Client: The target is ribonuclease P protein component 1 from a Candidatus Woesearchaeota archaeon: MVKKIVFPHELIGEKIEIIRSKNNSNVGIKGKVIDETKMTLKIKWGEKVKTLLKNNITFKIVRNEQIIIGQEIMKRPEERIKGK

The starting nanobody, numbered sequentially, is: QVQLVESGGGLVQAGGSLRLSCAASGNVSRRYIRGWYRQTPGSQRELVATIMSENGDYAGNTNYVDSVKGRFTISGDNAKNTVYLQMSSLKPEDTAVYYCNLFNYDSSTRLFPAYWGQGTQVTVSS

Computed backbone of the complex, before any changes:
């Protein structure tokens, strides 16, 4: 049976680690997602907050080790997040 | 179903250089993220560098944490399924066990299963 792991609607509250970024200064940042738009994620770590473009990053969800390529969650954002 | 074999660790004086290698065998996807992590006793593994393959293009697909940027270079050789970490200007704080890894895309699950090497010790003395 093919199992789909779908991240259908909610990244807010997840701790993530940036493992790839067009802006290299973001790599290695571990932070909590506090907001999401069609094109962006906003993350907080310590007292720092940064807004990242989804199409510029690849990140790991710390809770379950899932890898997300940000470009792939911006083409259909309404369907992915409409349940929140 | 993928095995990773690391080599190149050892003892080196501060300011010196080492090159780590990580050969992969088995069913490696065209789409993957490979990287190097390091760990000191009592700490969690921390990211050092990554390289990504997507559509066979490596240009601009490397990343480094700030503490190694400018001193370490990750590179890949697709024909040999091998990634390298060239470490230069080594400092005592670079002393750690270095692990290579692979997040290997599986189109049937749409996940990136992780594979890890066994680790190779790098020791930098002053």

Consultant: Every structure and outcome here is a computed prediction, with nothing measured in an assay.

Client: What does R31H/I33L/L111I/F112Y do to the nanobody?

Consultant: The modelled interface deteriorates sharply, leaving no reliable pose. Originally, R31 in CDR1 forms a salt bridge with target E72, I33 rests against target I19, and F112 in CDR3 covers target I67 and I69. L111 has no steady partner. No single substitution can be blamed.

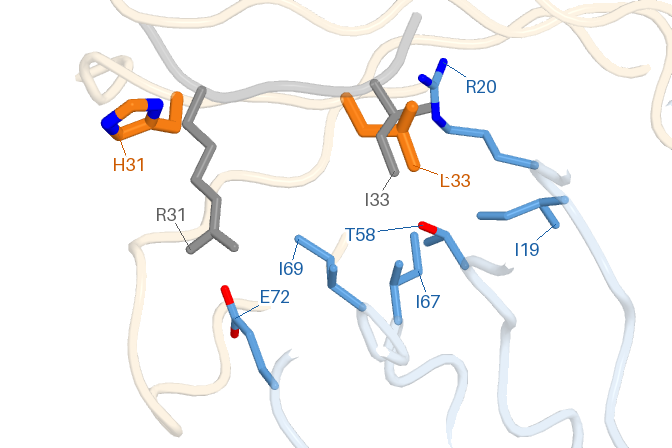
I33L and R31H near target I19 and E72, with old side chains gray, new ones orange and target residues blue. Dashes in these pictures mark polar contacts in a single prediction; some don't hold up in repeat predictions, and the text doesn't count them.

Client: What about S108M, in CDR3?

Consultant: It is predicted to be deleterious. Serine has no stable contact, and methionine only grazes target E72. Binder Y105 gains target I69, but F112 loses both its isoleucine partners, suggesting that the loop shifts unfavorably.

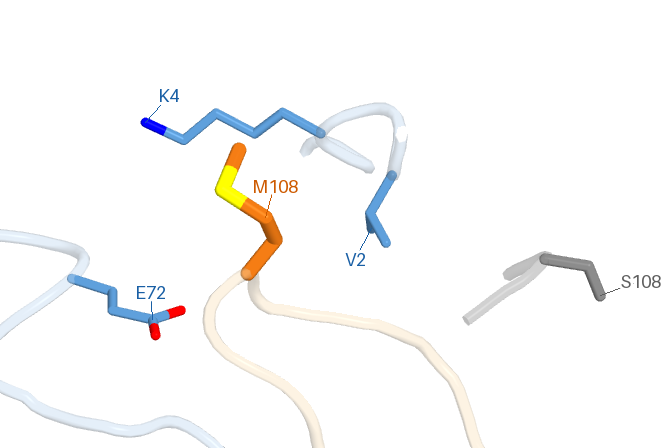
S108M near target V2, K4 and E72, with the old binder overlaid on the new pose.

Client: And R31M/T50L/R110G/F112L?

Consultant: This variant is expected to be a much weaker binder, with no dependable placement. Methionine cannot keep the salt bridge, and leucine lacks the hydroxyl that T50, in CDR2, can offer the backbone of target I19. The ring at 112 also goes, so the cause is uncertain.

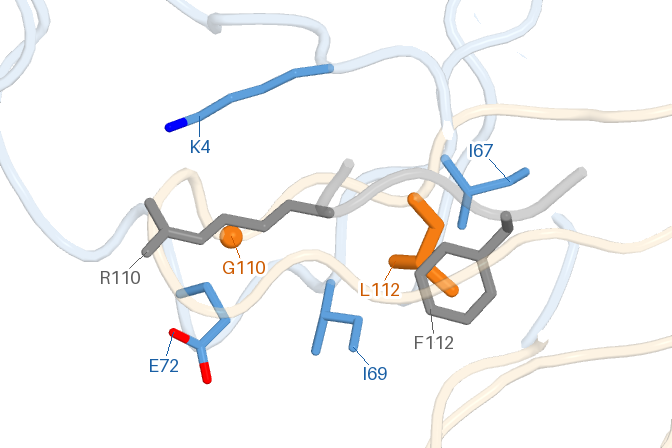
F112L and R110G near target K4, I67 and I69.

Client: How does I33R/F103V/S108Q/R110K fare?

Consultant: It is predicted to be strongly deleterious, and no clear pose emerges. Arginine brings charge where I33 meets hydrophobic target I19, while valine shortens the CDR3 side chain lying against target I67. Either might hurt; binder positions 108 and 110 have no steady contacts to lose.

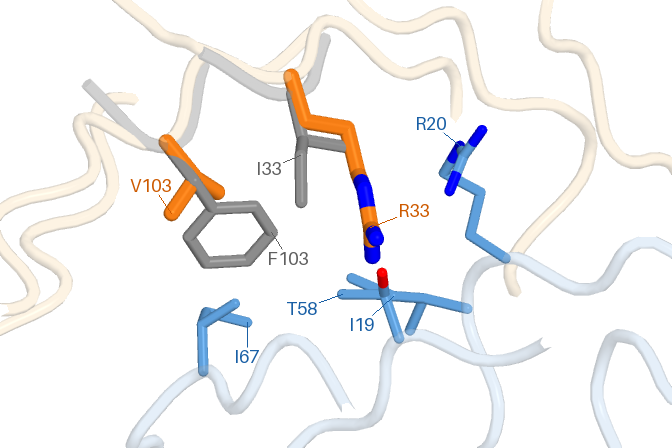
I33R and F103V near target I19 and I67, overlaid on the earlier pose.

Client: What happens with R31Y alone?

Consultant: The modelled interface deteriorates severely, with no trustworthy pose. Tyrosine cannot form arginine's salt bridge to target E72. The starting design may depend on that charge pair, or the ring may fit poorly.

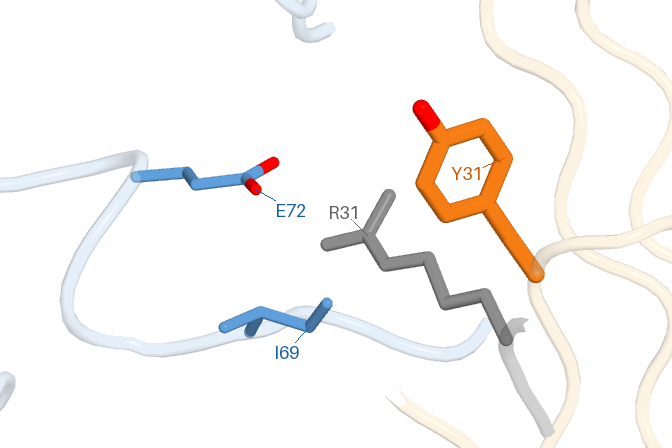
R31Y near target I69 and E72.

Client: And F112I?

Consultant: A weaker binder is expected. Isoleucine still touches target I67 and I69, and binder Y105 adds a contact with I69. The contacts don't explain the decline, though a flat ring may cover this patch better than a branched chain.

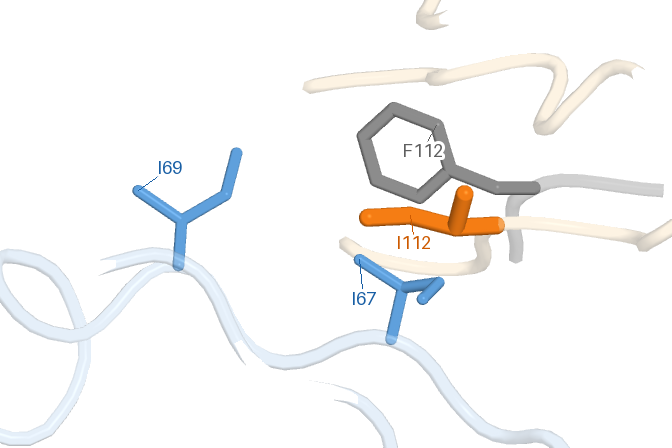
F112I beside target I67 and I69.

Client: What does F103Y do?

Consultant: It is predicted to be beneficial, and becomes the best design so far. The ring keeps target I67, adds I19 and now hydrogen-bonds to K60. Tyrosine seems suited to a hydrophobic patch with a polar rim. Framework Q44 also gains a hydrogen bond to target K30.

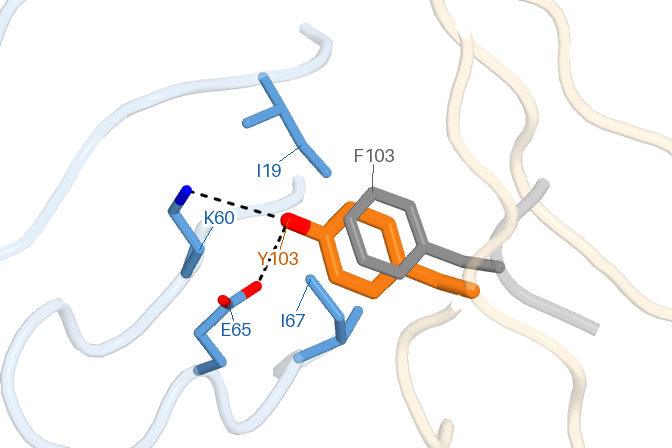
F103Y among target I19, K60, E65 and I67.

Client: Building on that, what about F112Q?

Consultant: The modelled interface deteriorates. Glutamine loses phenylalanine's hold on target I67 and I69, presumably because a polar amide suits them poorly. Binder Y105 reaches I69 without making up the loss.

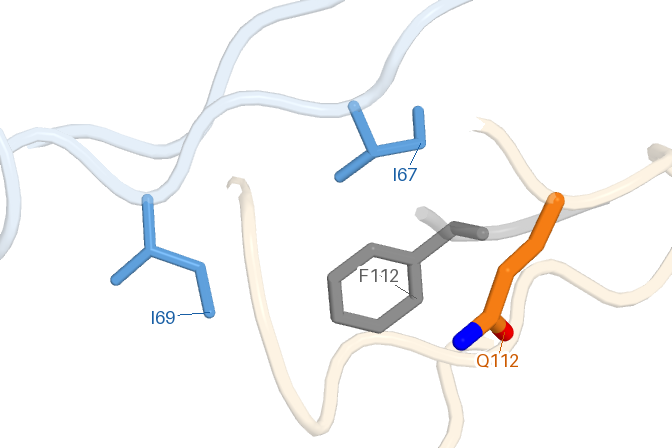
F112Q near target I67 and I69.

Client: And R31K/M52I/R110G/F112M?

Consultant: Together they are expected to give a weaker binder. K31 loses the salt bridge to target E72, M112 keeps only target I67, and framework N63 loses hydrogen bonds to target S21 and N24. In CDR2, I52 retains methionine's contact with target R20, while G110 trades packing against target K4 for a backbone hydrogen bond. The losses apparently outweigh the gains.

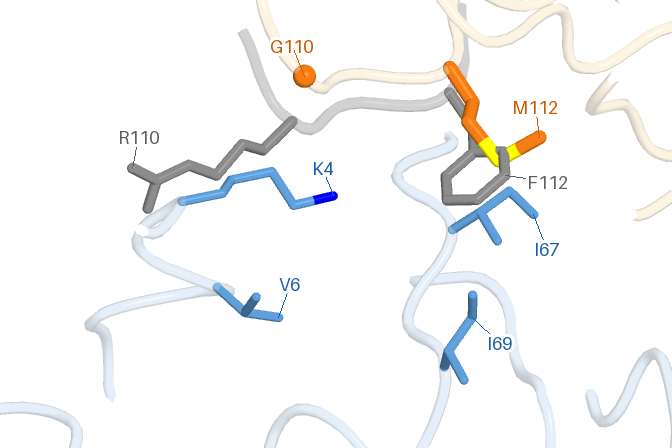
R110G and F112M near target K4, I67 and I69.

Client: How about M52F/L111N/F112Y/P113K?

Consultant: The modelled interface improves, making this the best design so far. Where methionine meets only target R20, F52 spans I19, R20 and T58, plausibly thanks to its broad ring. Y112 keeps target I67 but loses I69, N111 loosens the contact with target Q66, and K113 has no steady partner.

Elsewhere, binder I33 gains target I67, while framework Q44 and L47 gain hydrogen bonds to target K15 and E17. The R31 salt bridge disappears. All four substitutions carry forward, though none can take sole credit.

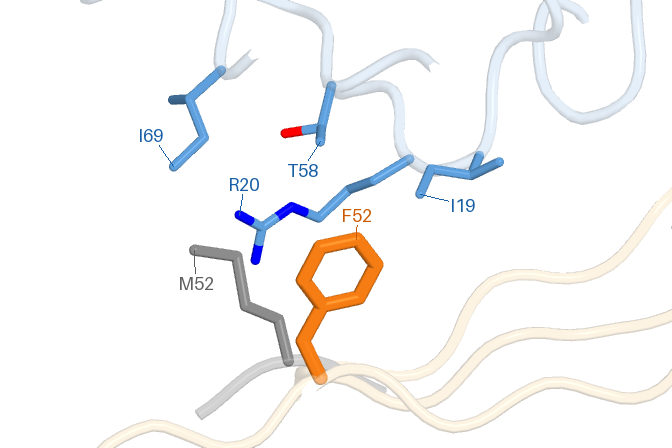
M52F beside target I19, R20 and T58.

Client: What does R31K do here?

Consultant: It is predicted to be neutral, so R31 stays. Arginine now only brushes target I69 and E72, and lysine makes no lasting contact. With the salt bridge already gone, there seems little to lose.

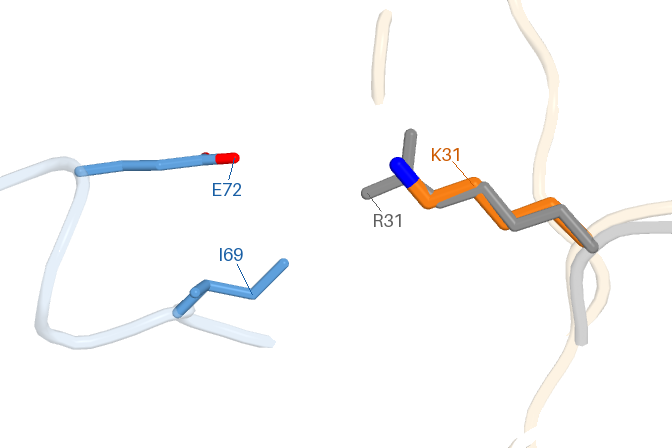
R31K near target I69 and E72.

Client: And T50A/Y103D/R110Y/Y112L?

Consultant: A far weaker binder is expected, with no settled pose. In the best design so far, T50 hydrogen-bonds to the backbone of target I19, Y103 to target K60 and E65, and R110 to target V2 and K4. All three are replaced, and both rings against target I67 vanish. Aspartate might also repel target E65.

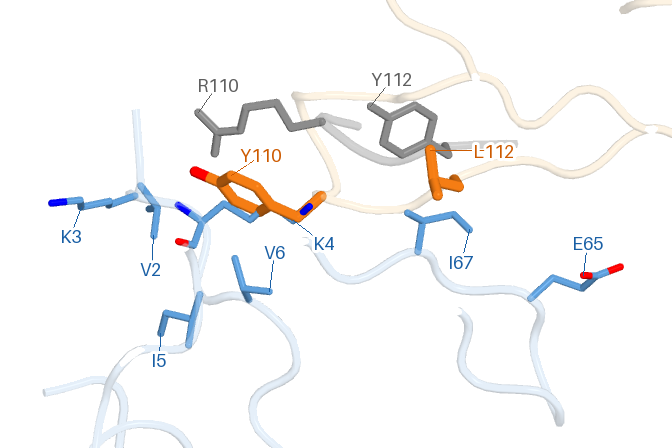
R110Y and Y112L near target V2, K4 and I67, overlaid on the earlier pose.

Client: What about F52D?

Consultant: The modelled interface deteriorates greatly, even though aspartate forms a salt bridge with target R20. The ring's packing against target I19, R20 and T58 goes, as do binder I33's contact with target I67 and binder N61's hydrogen bond to R20. Covering this surface appears to matter more than pairing its charge.

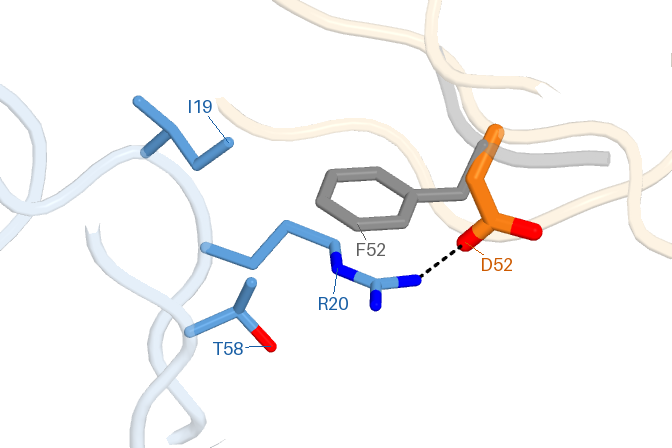
F52D near target I19, R20 and T58.

Client: How does F52Y/Y103F/R110G/Y112F compare?

Consultant: The combination is predicted to be deleterious. Y52 leaves target I19 and T58 for I69, keeping R20. F103 cannot hydrogen-bond to target K60 or E65, consistent with the earlier gain from tyrosine, and G110 loses its bonds to target V2 and K4. F112 regains target I69 and the R31 salt bridge returns, but these do not compensate.

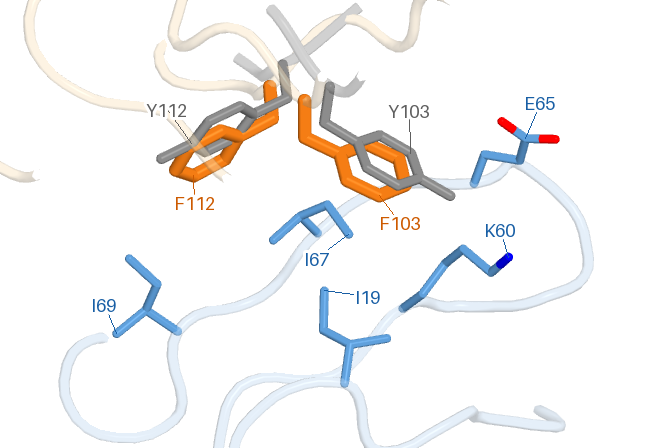
Y103F and Y112F near target K60, E65, I67 and I69.

Client: And N111L/Y112W/K113P/A114S?

Consultant: This is expected to be a weaker binder. W112 extends from target I67 to I69, and S114 turns packing against target E65 into a hydrogen bond, while L111 and P113 lack steady partners. The R31 salt bridge returns, but binder I33, Q44 and L47 lose target I67, K15 and E17 respectively. As in the previous round, the binder may be sitting less favorably.

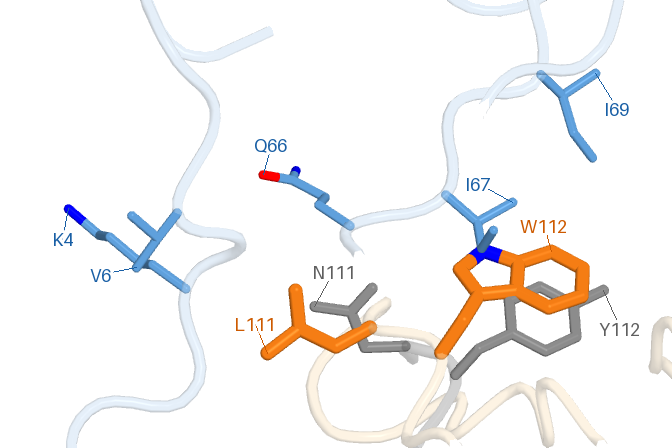
N111L and Y112W near target Q66, I67 and I69.

Client: What about I33R/Y103R/T109P/Y112F?

Consultant: It is predicted to be highly deleterious, leaving no credible pose. Arginines replace two residues lying against target I67, and R103 could also repel target K60. Proline may constrain CDR3, though T109 has no steady contact, and F112 drops a hydroxyl. Their separate effects are unknown.

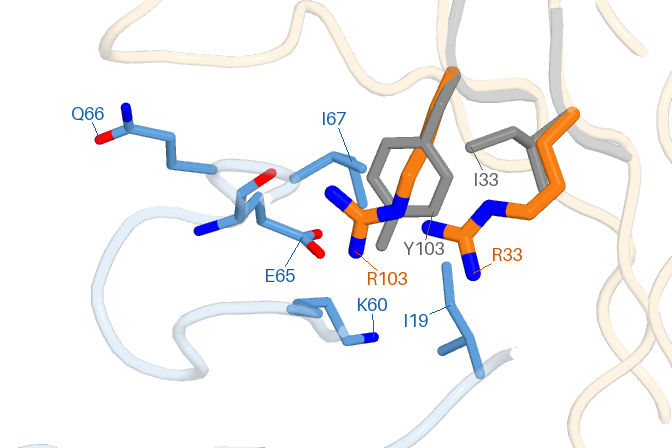
I33R and Y103R near target I19, K60 and I67, overlaid on the earlier pose.

Client: Which design comes out best overall?

Consultant: The one carrying M52F/F103Y/L111N/F112Y/P113K. It is expected to be a much stronger binder than the start, with a confidently modelled interface: QVQLVESGGGLVQAGGSLRLSCAASGNVSRRYIRGWYRQTPGSQRELVATIFSENGDYAGNTNYVDSVKGRFTISGDNAKNTVYLQMSSLKPEDTAVYYCNLYNYDSSTRNYKAYWGQGTQVTVSS

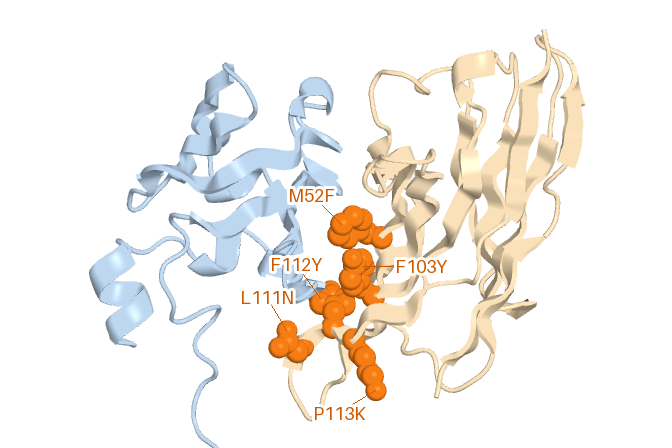
The final complex, with the target pale blue, the binder pale orange and the changed side chains as orange spheres.

Client: What does this target want from a binder?

Consultant: The predictions favor hydrophobic cover over target I19 and I67, with hydrogen bonds around it. On the binder, that means isoleucine at 33, phenylalanine at 52 across target I19, R20 and T58, tyrosine at 103 reaching target K60 and E65, and phenylalanine or tyrosine at 112. Binder T50, R110 and framework residues 37, 44, 45, 47, 61 and 116 add hydrogen bonds, though their individual worth is untested.

The predictions disfavor aspartate at binder position 52, isoleucine or glutamine at 112 and, in the starting design, tyrosine at 31 or methionine at 108. Charges at 33 or 103 also look risky, although they appear only in combinations. A salt bridge to target R20 or E72 is not worth giving up the hydrophobic packing in these models.